# Mutating a nanobody against a dienelactone hydrolase family protein

Our target was a dienelactone hydrolase family protein from Alphaproteobacteria.

Target sequence: MPAERGWHAAIPVLILVGGADDWTGAEPCRGLAEAARAEGSPVELVVYPGAYHDFDAPNLPVRERRGLAYTVNQDGVAHVGTDPAAREDALRRVPAFLGR

Starting nanobody, numbered sequentially along the chain: QVQLVESGGGSVQAGGSLRLSCAASGQLSKYFLLGWFRQAPGKEREGVAALLNSGGSTYYADSVKGRFTVSLDNAKNTVYLQMNSLKPEDTALYYCAATNSRLIDLLDPDSYDYWGQGTQVTVSA

Every structure and outcome you will meet here was predicted by computation, and none was measured.

## Trial 1: Leu52→Ile

According to the prediction, Leu52→Ile made the binder worse at holding the target. Leu52, in the binder's CDR2, had rested against Asp89 on a target helix. With isoleucine, the model could no longer place the binder reliably. These residues differ only in where they branch, so shape presumably mattered here.

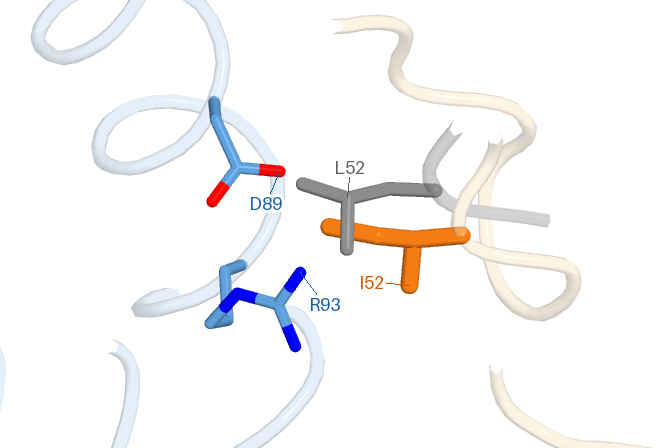
Leu52→Ile near target Asp89 and Arg93, with the old side chain gray, the new one orange and the target's residues blue. These views use one predicted model apiece and draw its polar contacts as dashes; the description keeps to bonds found in a majority of the models.

## Trial 2: Leu52→Tyr

Relative to the working design, still our starting sequence, Leu52→Tyr gave a poorer predicted binder. No dependable complex emerged, so we had no new contacts to inspect. A rigid aromatic ring may have fitted badly where leucine met target Asp89.

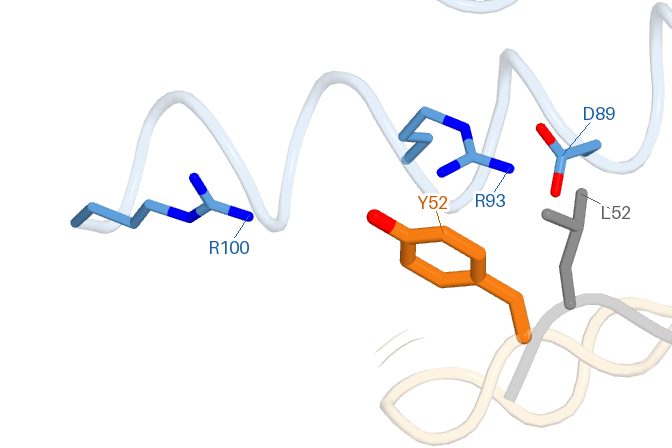
Leu52→Tyr with target Asp89, Arg93 and Arg100.

## Trial 3: Leu103→Met

The complex bearing Leu103→Met was likely about as tight as before. In CDR3, Leu103 lay against the target's Ala33, Glu34 and Arg37 on a helix, and Glu44 and Leu45 on a strand. Methionine kept all but the Glu44 contact, suggesting that a flexible, nonpolar chain of similar size could do the same job. We kept leucine.

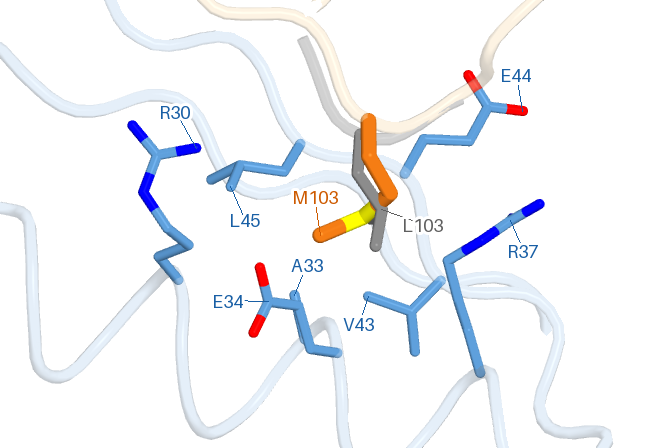
Leu103→Met among target Arg30, Ala33, Glu34, Arg37, Val43, Glu44 and Leu45.

## Trial 4: Asp108→Trp

According to the structural model, Asp108→Trp decreased binding. This CDR3 aspartate had only grazed target Arg30, yet with tryptophan the binder's placement became uncertain. So faint a contact hardly explains that. Perhaps the lost negative charge mattered, or the large ring disturbed the loop.

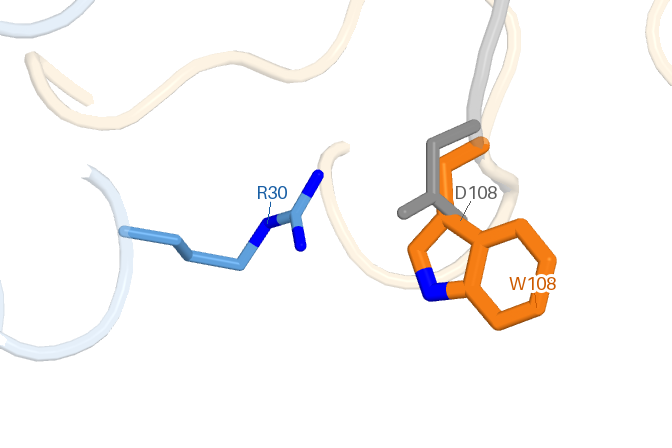
Asp108→Trp beside target Arg30.

## Trial 5: Gly55→Arg

With Gly55→Arg, the binder was predicted to hold the target less well. The backbone of Gly55, in CDR2, had hydrogen-bonded to target Arg92, and the variant found no convincing way to dock. Think about the charges: a long, positive side chain beside another arginine could well have been repelled.

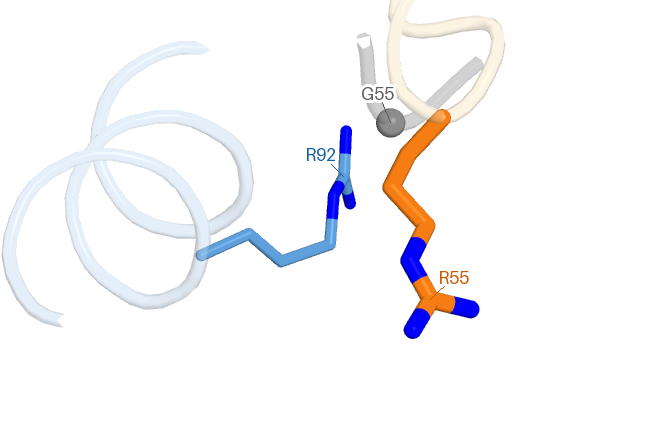
Gly55→Arg next to target Arg92.

## Trial 6: Asp105→Ala

Asp105→Ala made for a poorer predicted binder than the working design. In CDR3, Asp105 had formed a salt bridge with target Arg30 and leaned on Val47. Alanine has neither the charge nor the reach, and the model lost confidence in the complex. The salt bridge was plausibly an anchor.

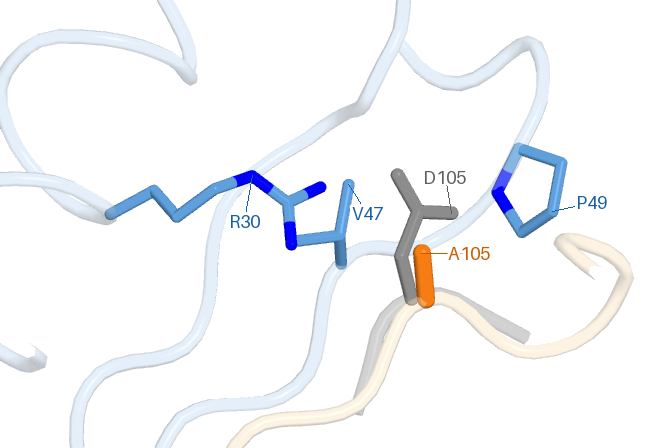
Asp105→Ala with target Arg30, Val47 and Pro49.

## Trial 7: Leu103→Trp

The complex bearing Leu103→Trp was likely looser than that of the working design. No trustworthy arrangement replaced leucine's fit between the target's Ala33 helix and Leu45 strand. Recall that methionine had been tolerated here. Tryptophan's broad, stiff ring was probably too much for the space.

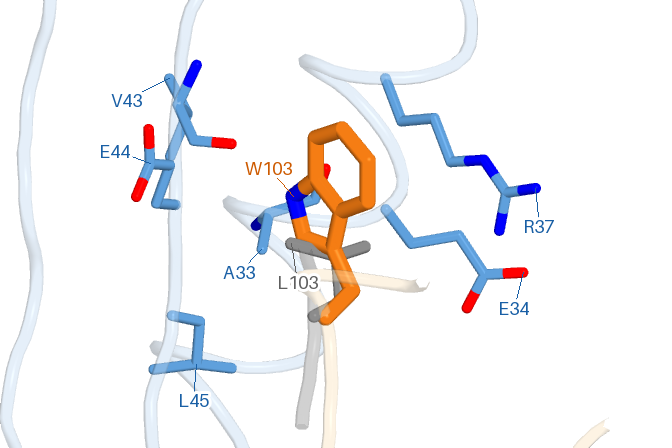
Leu103→Trp among target Ala33, Glu34, Arg37, Val43, Glu44 and Leu45.

## Trial 8: Leu106→Gln

In the model, Leu106→Gln decreased binding. This CDR3 leucine had covered target Val46, Tyr48 and Pro49 while pairing its backbone with Val47. Glutamine left the binding geometry unresolved. It could in principle offer the same backbone bonds, so the likelier problem was a polar amide on a largely hydrophobic patch.

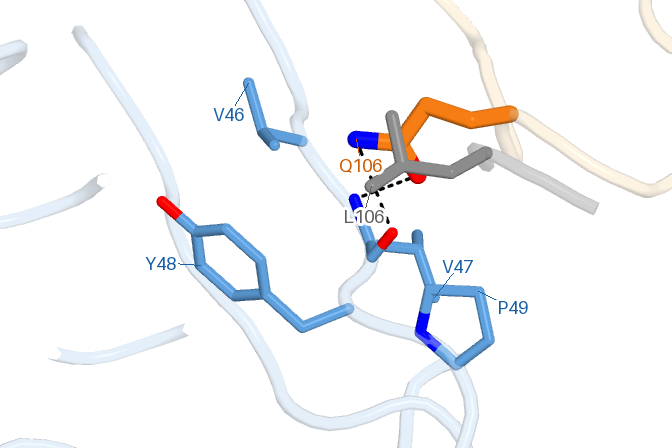
Leu106→Gln with target Val46, Val47, Tyr48 and Pro49.

## Trial 9: Leu52→Gly

According to the prediction, Leu52→Gly weakened the binder's hold. Glycine removed the side chain that had touched target Asp89, and the model settled on no reliable complex. Simply making room did not help, perhaps because leucine also supported the shape of CDR2.

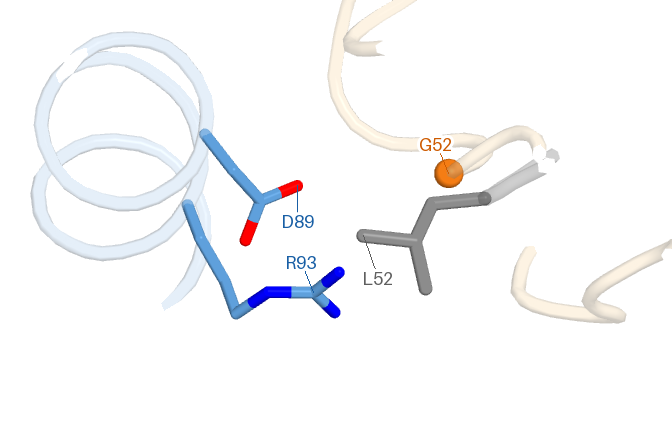
Leu52→Gly near target Asp89 and Arg93.

## Trial 10: Leu52→Lys

Compared with the working design, Leu52→Lys yielded a poorer predicted binder. You might have expected lysine to pair with target Asp89, but no credible docking appeared. Target Arg93 was also nearby and may have opposed the charge. Taken together, the substitutions here suggested a need for leucine's particular shape, and our starting sequence still stood.

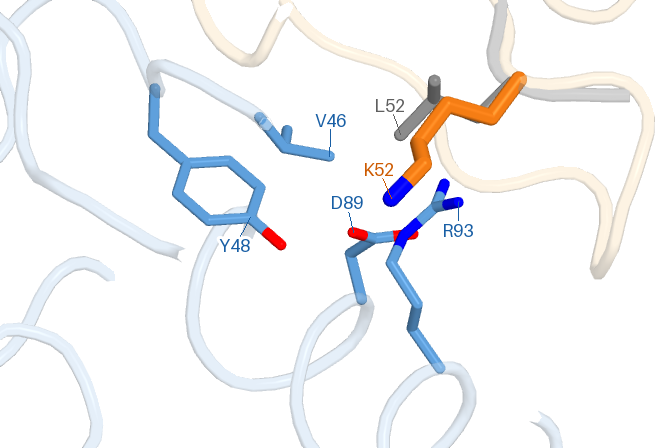
Leu52→Lys, laid onto the earlier design's pose, with target Val46, Tyr48, Asp89 and Arg93.

## Trial 11: Ile104→Val

The complex bearing Ile104→Val was likely far tighter, and this variant became the working design. Valine, like isoleucine, touched target Val46 and made backbone hydrogen bonds with Leu45 and Val47, pairing CDR3 with the target's strand.

The contacts changed over in CDR2. The binder's Leu52 traded target Asp89 for Arg93, Ser54 gained a backbone hydrogen bond to Arg93, and Ser57 gained a hydrogen bond to Asp89. One reading is that trimming a methyl group from a residue still well suited to a strand let the whole binder seat better.

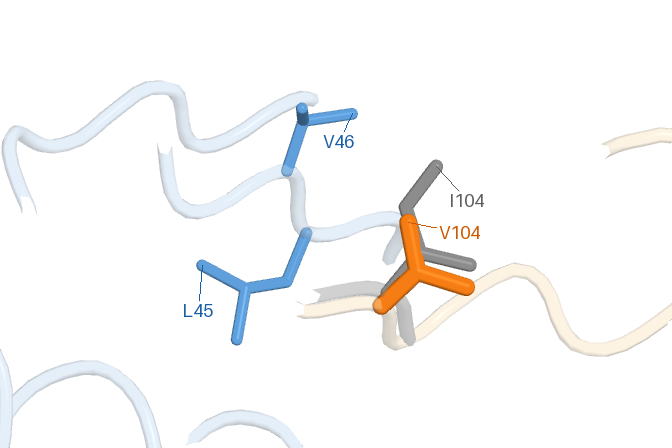
Ile104→Val with target Leu45 and Val46.

## Trial 12: Arg102→Ser

According to the structural model, Arg102→Ser decreased binding relative to the new working design. This CDR3 arginine had formed a salt bridge with target Glu44 and touched Arg37, though it sat near the like charge of target Arg100.

Serine kept the backbone pairing with Leu45, still touched Glu44, and hydrogen-bonded to Arg37 and the Val43 backbone. The binder's Phe32 and Leu103 also picked up contacts with Glu44 and Val43, respectively. Apparently none of this made up for the salt bridge.

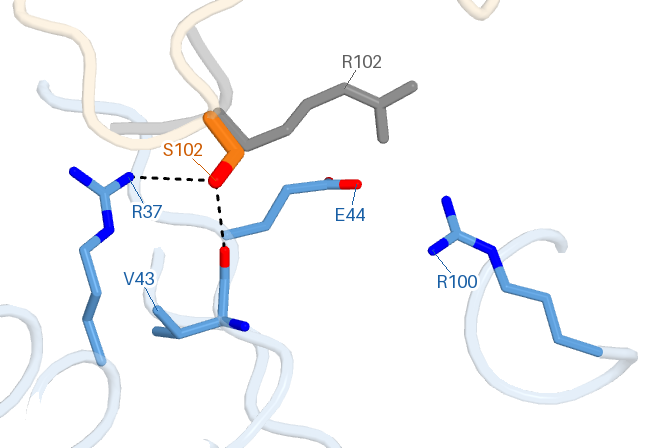
Arg102→Ser among target Arg37, Val43, Glu44 and Arg100.

## Trial 13: Gly55→Val

Gly55→Val was predicted to make the binder better at holding the target, and it joined Val104 in the working design. Valine preserved the backbone hydrogen bond to target Arg92 and added packing against Arg92 and Arg93. The binder's Gly56 gained a backbone bond to Arg92, while its Tyr59 switched a hydrogen bond from the backbone of target Pro49 to that of Gly50. Leu52 and Ser54 lost their contact and backbone bond, respectively, with Arg93.

Why valine, when arginine had fared badly here in the starting design? Arginines have nonpolar stems, and a compact, neutral side chain could presumably lie against the target's without repulsion.

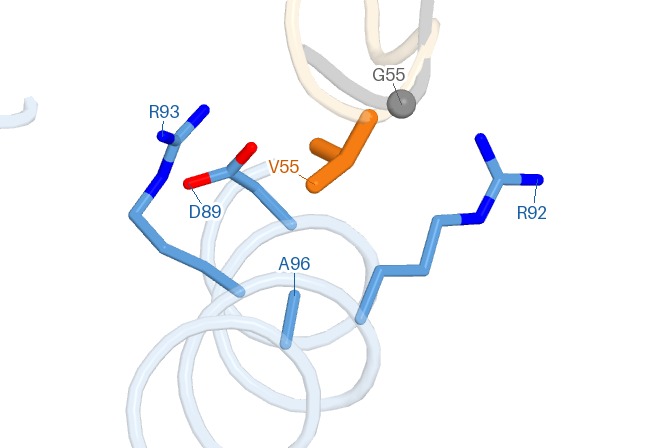
Gly55→Val with target Asp89, Arg92, Arg93 and Ala96.

## Trial 14: Ser57→Asp

Relative to the working design, Ser57→Asp made a poorer predicted binder. In CDR2, Ser57 had touched and hydrogen-bonded to target Asp89. Aspartate won a salt bridge with Arg92, but lost that hydrogen bond and brought negative charge close to Glu88 and Asp89. The binder's Val55 and Gly56 lost their backbone bonds to Arg92, and Tyr59 went back to bonding with Pro49. The new ion pair seemed to cost more than it brought.

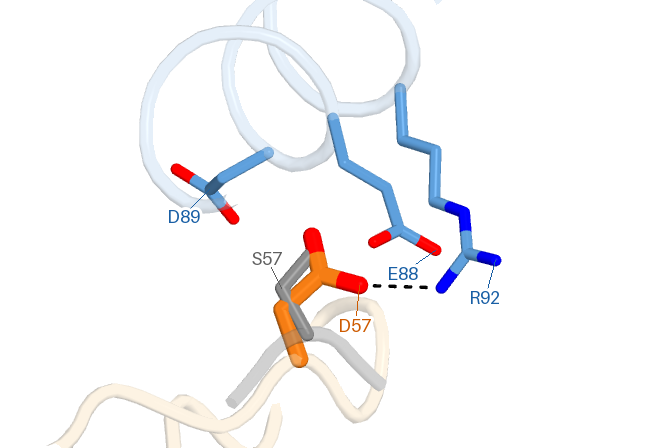
Ser57→Asp beside target Glu88, Asp89 and Arg92.

## Trial 15: Pro109→Arg

The complex bearing Pro109→Arg was likely no different in strength from that of the working design. Neither residue at this CDR3 position made lasting contact with the target, which probably explains why so large a chemical change mattered so little. Proline stayed.

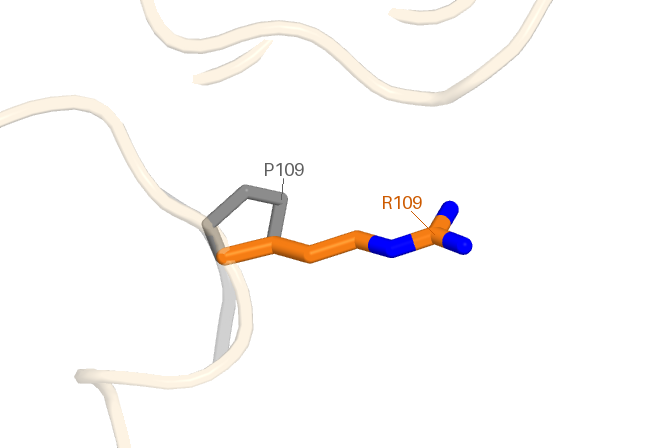
Pro109→Arg, with no target residue close enough to be drawn.

## Trial 16: Val104→Ile

In the structural model, Val104→Ile decreased binding. This restored the original residue, now with Val55 present. Isoleucine made the same backbone bonds to target Leu45 and Val47 and still touched Val46, while the binder's Arg102 gained contact with Arg37. Those contacts did not explain the decline, but valine had now been preferred in both backgrounds.

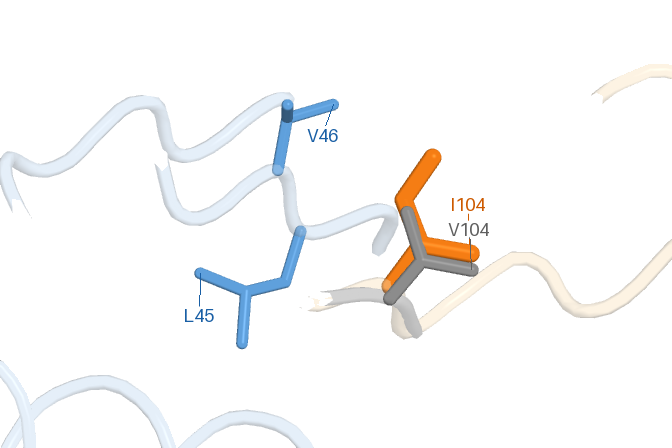
Val104→Ile with target Leu45 and Val46.

## Trial 17: Tyr59→Trp

According to the prediction, Tyr59→Trp left the binder worse at holding the target. Tyr59, in CDR2, had nestled against target Tyr48, Pro49, Asp83, Ala85 and Ala86, hydrogen-bonding to Asp83 and the Gly50 backbone. Tryptophan kept most of the packing but lost Asp83 and the hydrogen bonds.

Elsewhere, the binder's Phe32 left Arg93, and Val55 and Gly56 lost their bonds to Arg92, although Arg102 gained contact with Arg37. The site appeared to need tyrosine's size and hydroxyl as well as an aromatic ring.

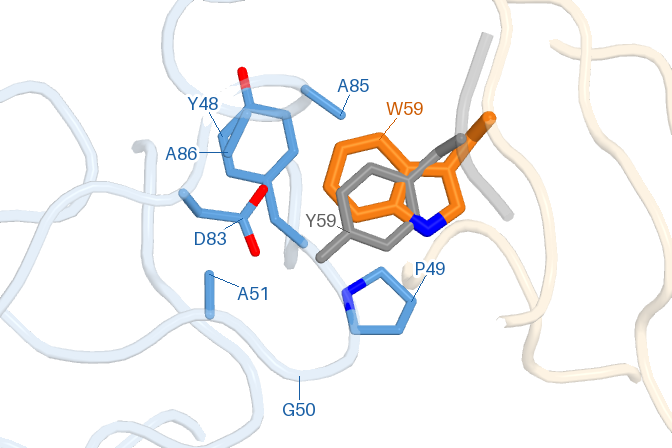
Tyr59→Trp among target Tyr48, Pro49, Gly50, Ala51, Asp83, Ala85 and Ala86.

## Trial 18: Ser57→Ile

Ser57→Ile gave a poorer predicted binder than the working design. Isoleucine pressed against target Glu88, Asp89 and Arg92, but could not replace serine's hydrogen bond to Asp89, and the binder's Gly56 lost its backbone bond to Arg92. Together with the aspartate result, this suggested that a small, neutral hydrogen-bond donor suited these charged surroundings.

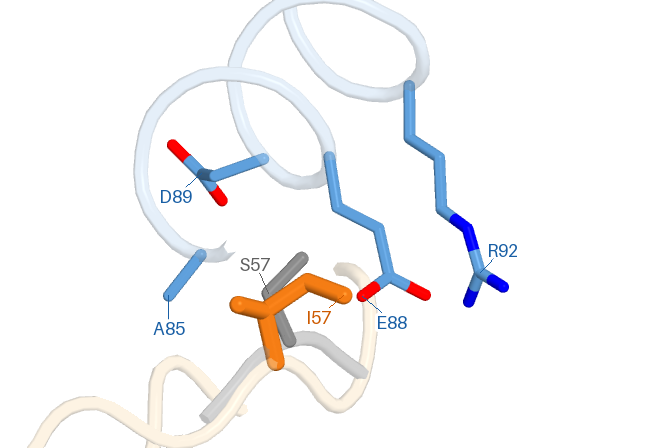
Ser57→Ile with target Ala85, Glu88, Asp89 and Arg92.

## What the predictions favored

The best design carried Gly55→Val/Ile104→Val. Its predicted binding was far better than at the start, and its interface was modelled with confidence.

Final sequence: QVQLVESGGGSVQAGGSLRLSCAASGQLSKYFLLGWFRQAPGKEREGVAALLNSVGSTYYADSVKGRFTVSLDNAKNTVYLQMNSLKPEDTALYYCAATNSRLVDLLDPDSYDYWGQGTQVTVSA

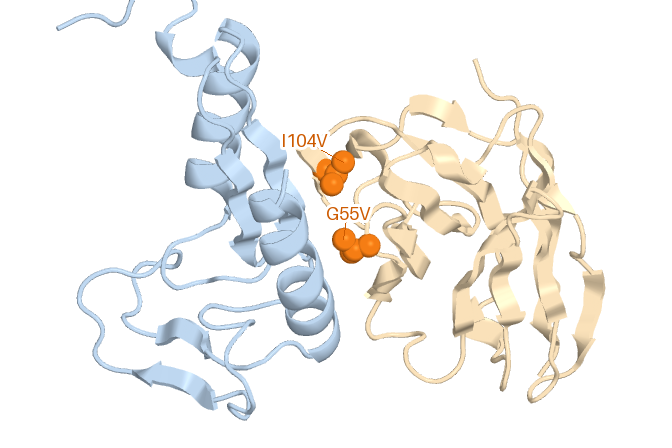
The whole final complex, with the target pale blue, the binder pale orange and the side chains that differ from the start as orange spheres.

So what did this target want? The predictions favored a CDR3 whose backbone, at binder positions 102, 104 and 106, paired with target Leu45 and Val47. Along that stretch they preferred valine over isoleucine at 104, leucine or methionine at 103, and a hydrophobic leucine at 106. Flanking charges completed the fit, with binder Arg102 meeting target Glu44 and binder Asp105 meeting target Arg30.

In CDR2, they favored a compact, nonpolar valine at 55 against target Arg92 and Arg93, a serine at 57 bonding to Asp89, and a tyrosine at 59 reaching Asp83 and Gly50. Leucine was best left at 52, even though it had no steady target contact in the final complex.

The predictions argued against bulky rings at binder positions 52, 103 and 108, tryptophan at 59, positive charge at 52 or 55, and an acid or a larger hydrophobe at 57. They also argued against giving up either salt bridge or putting a polar amide at 106.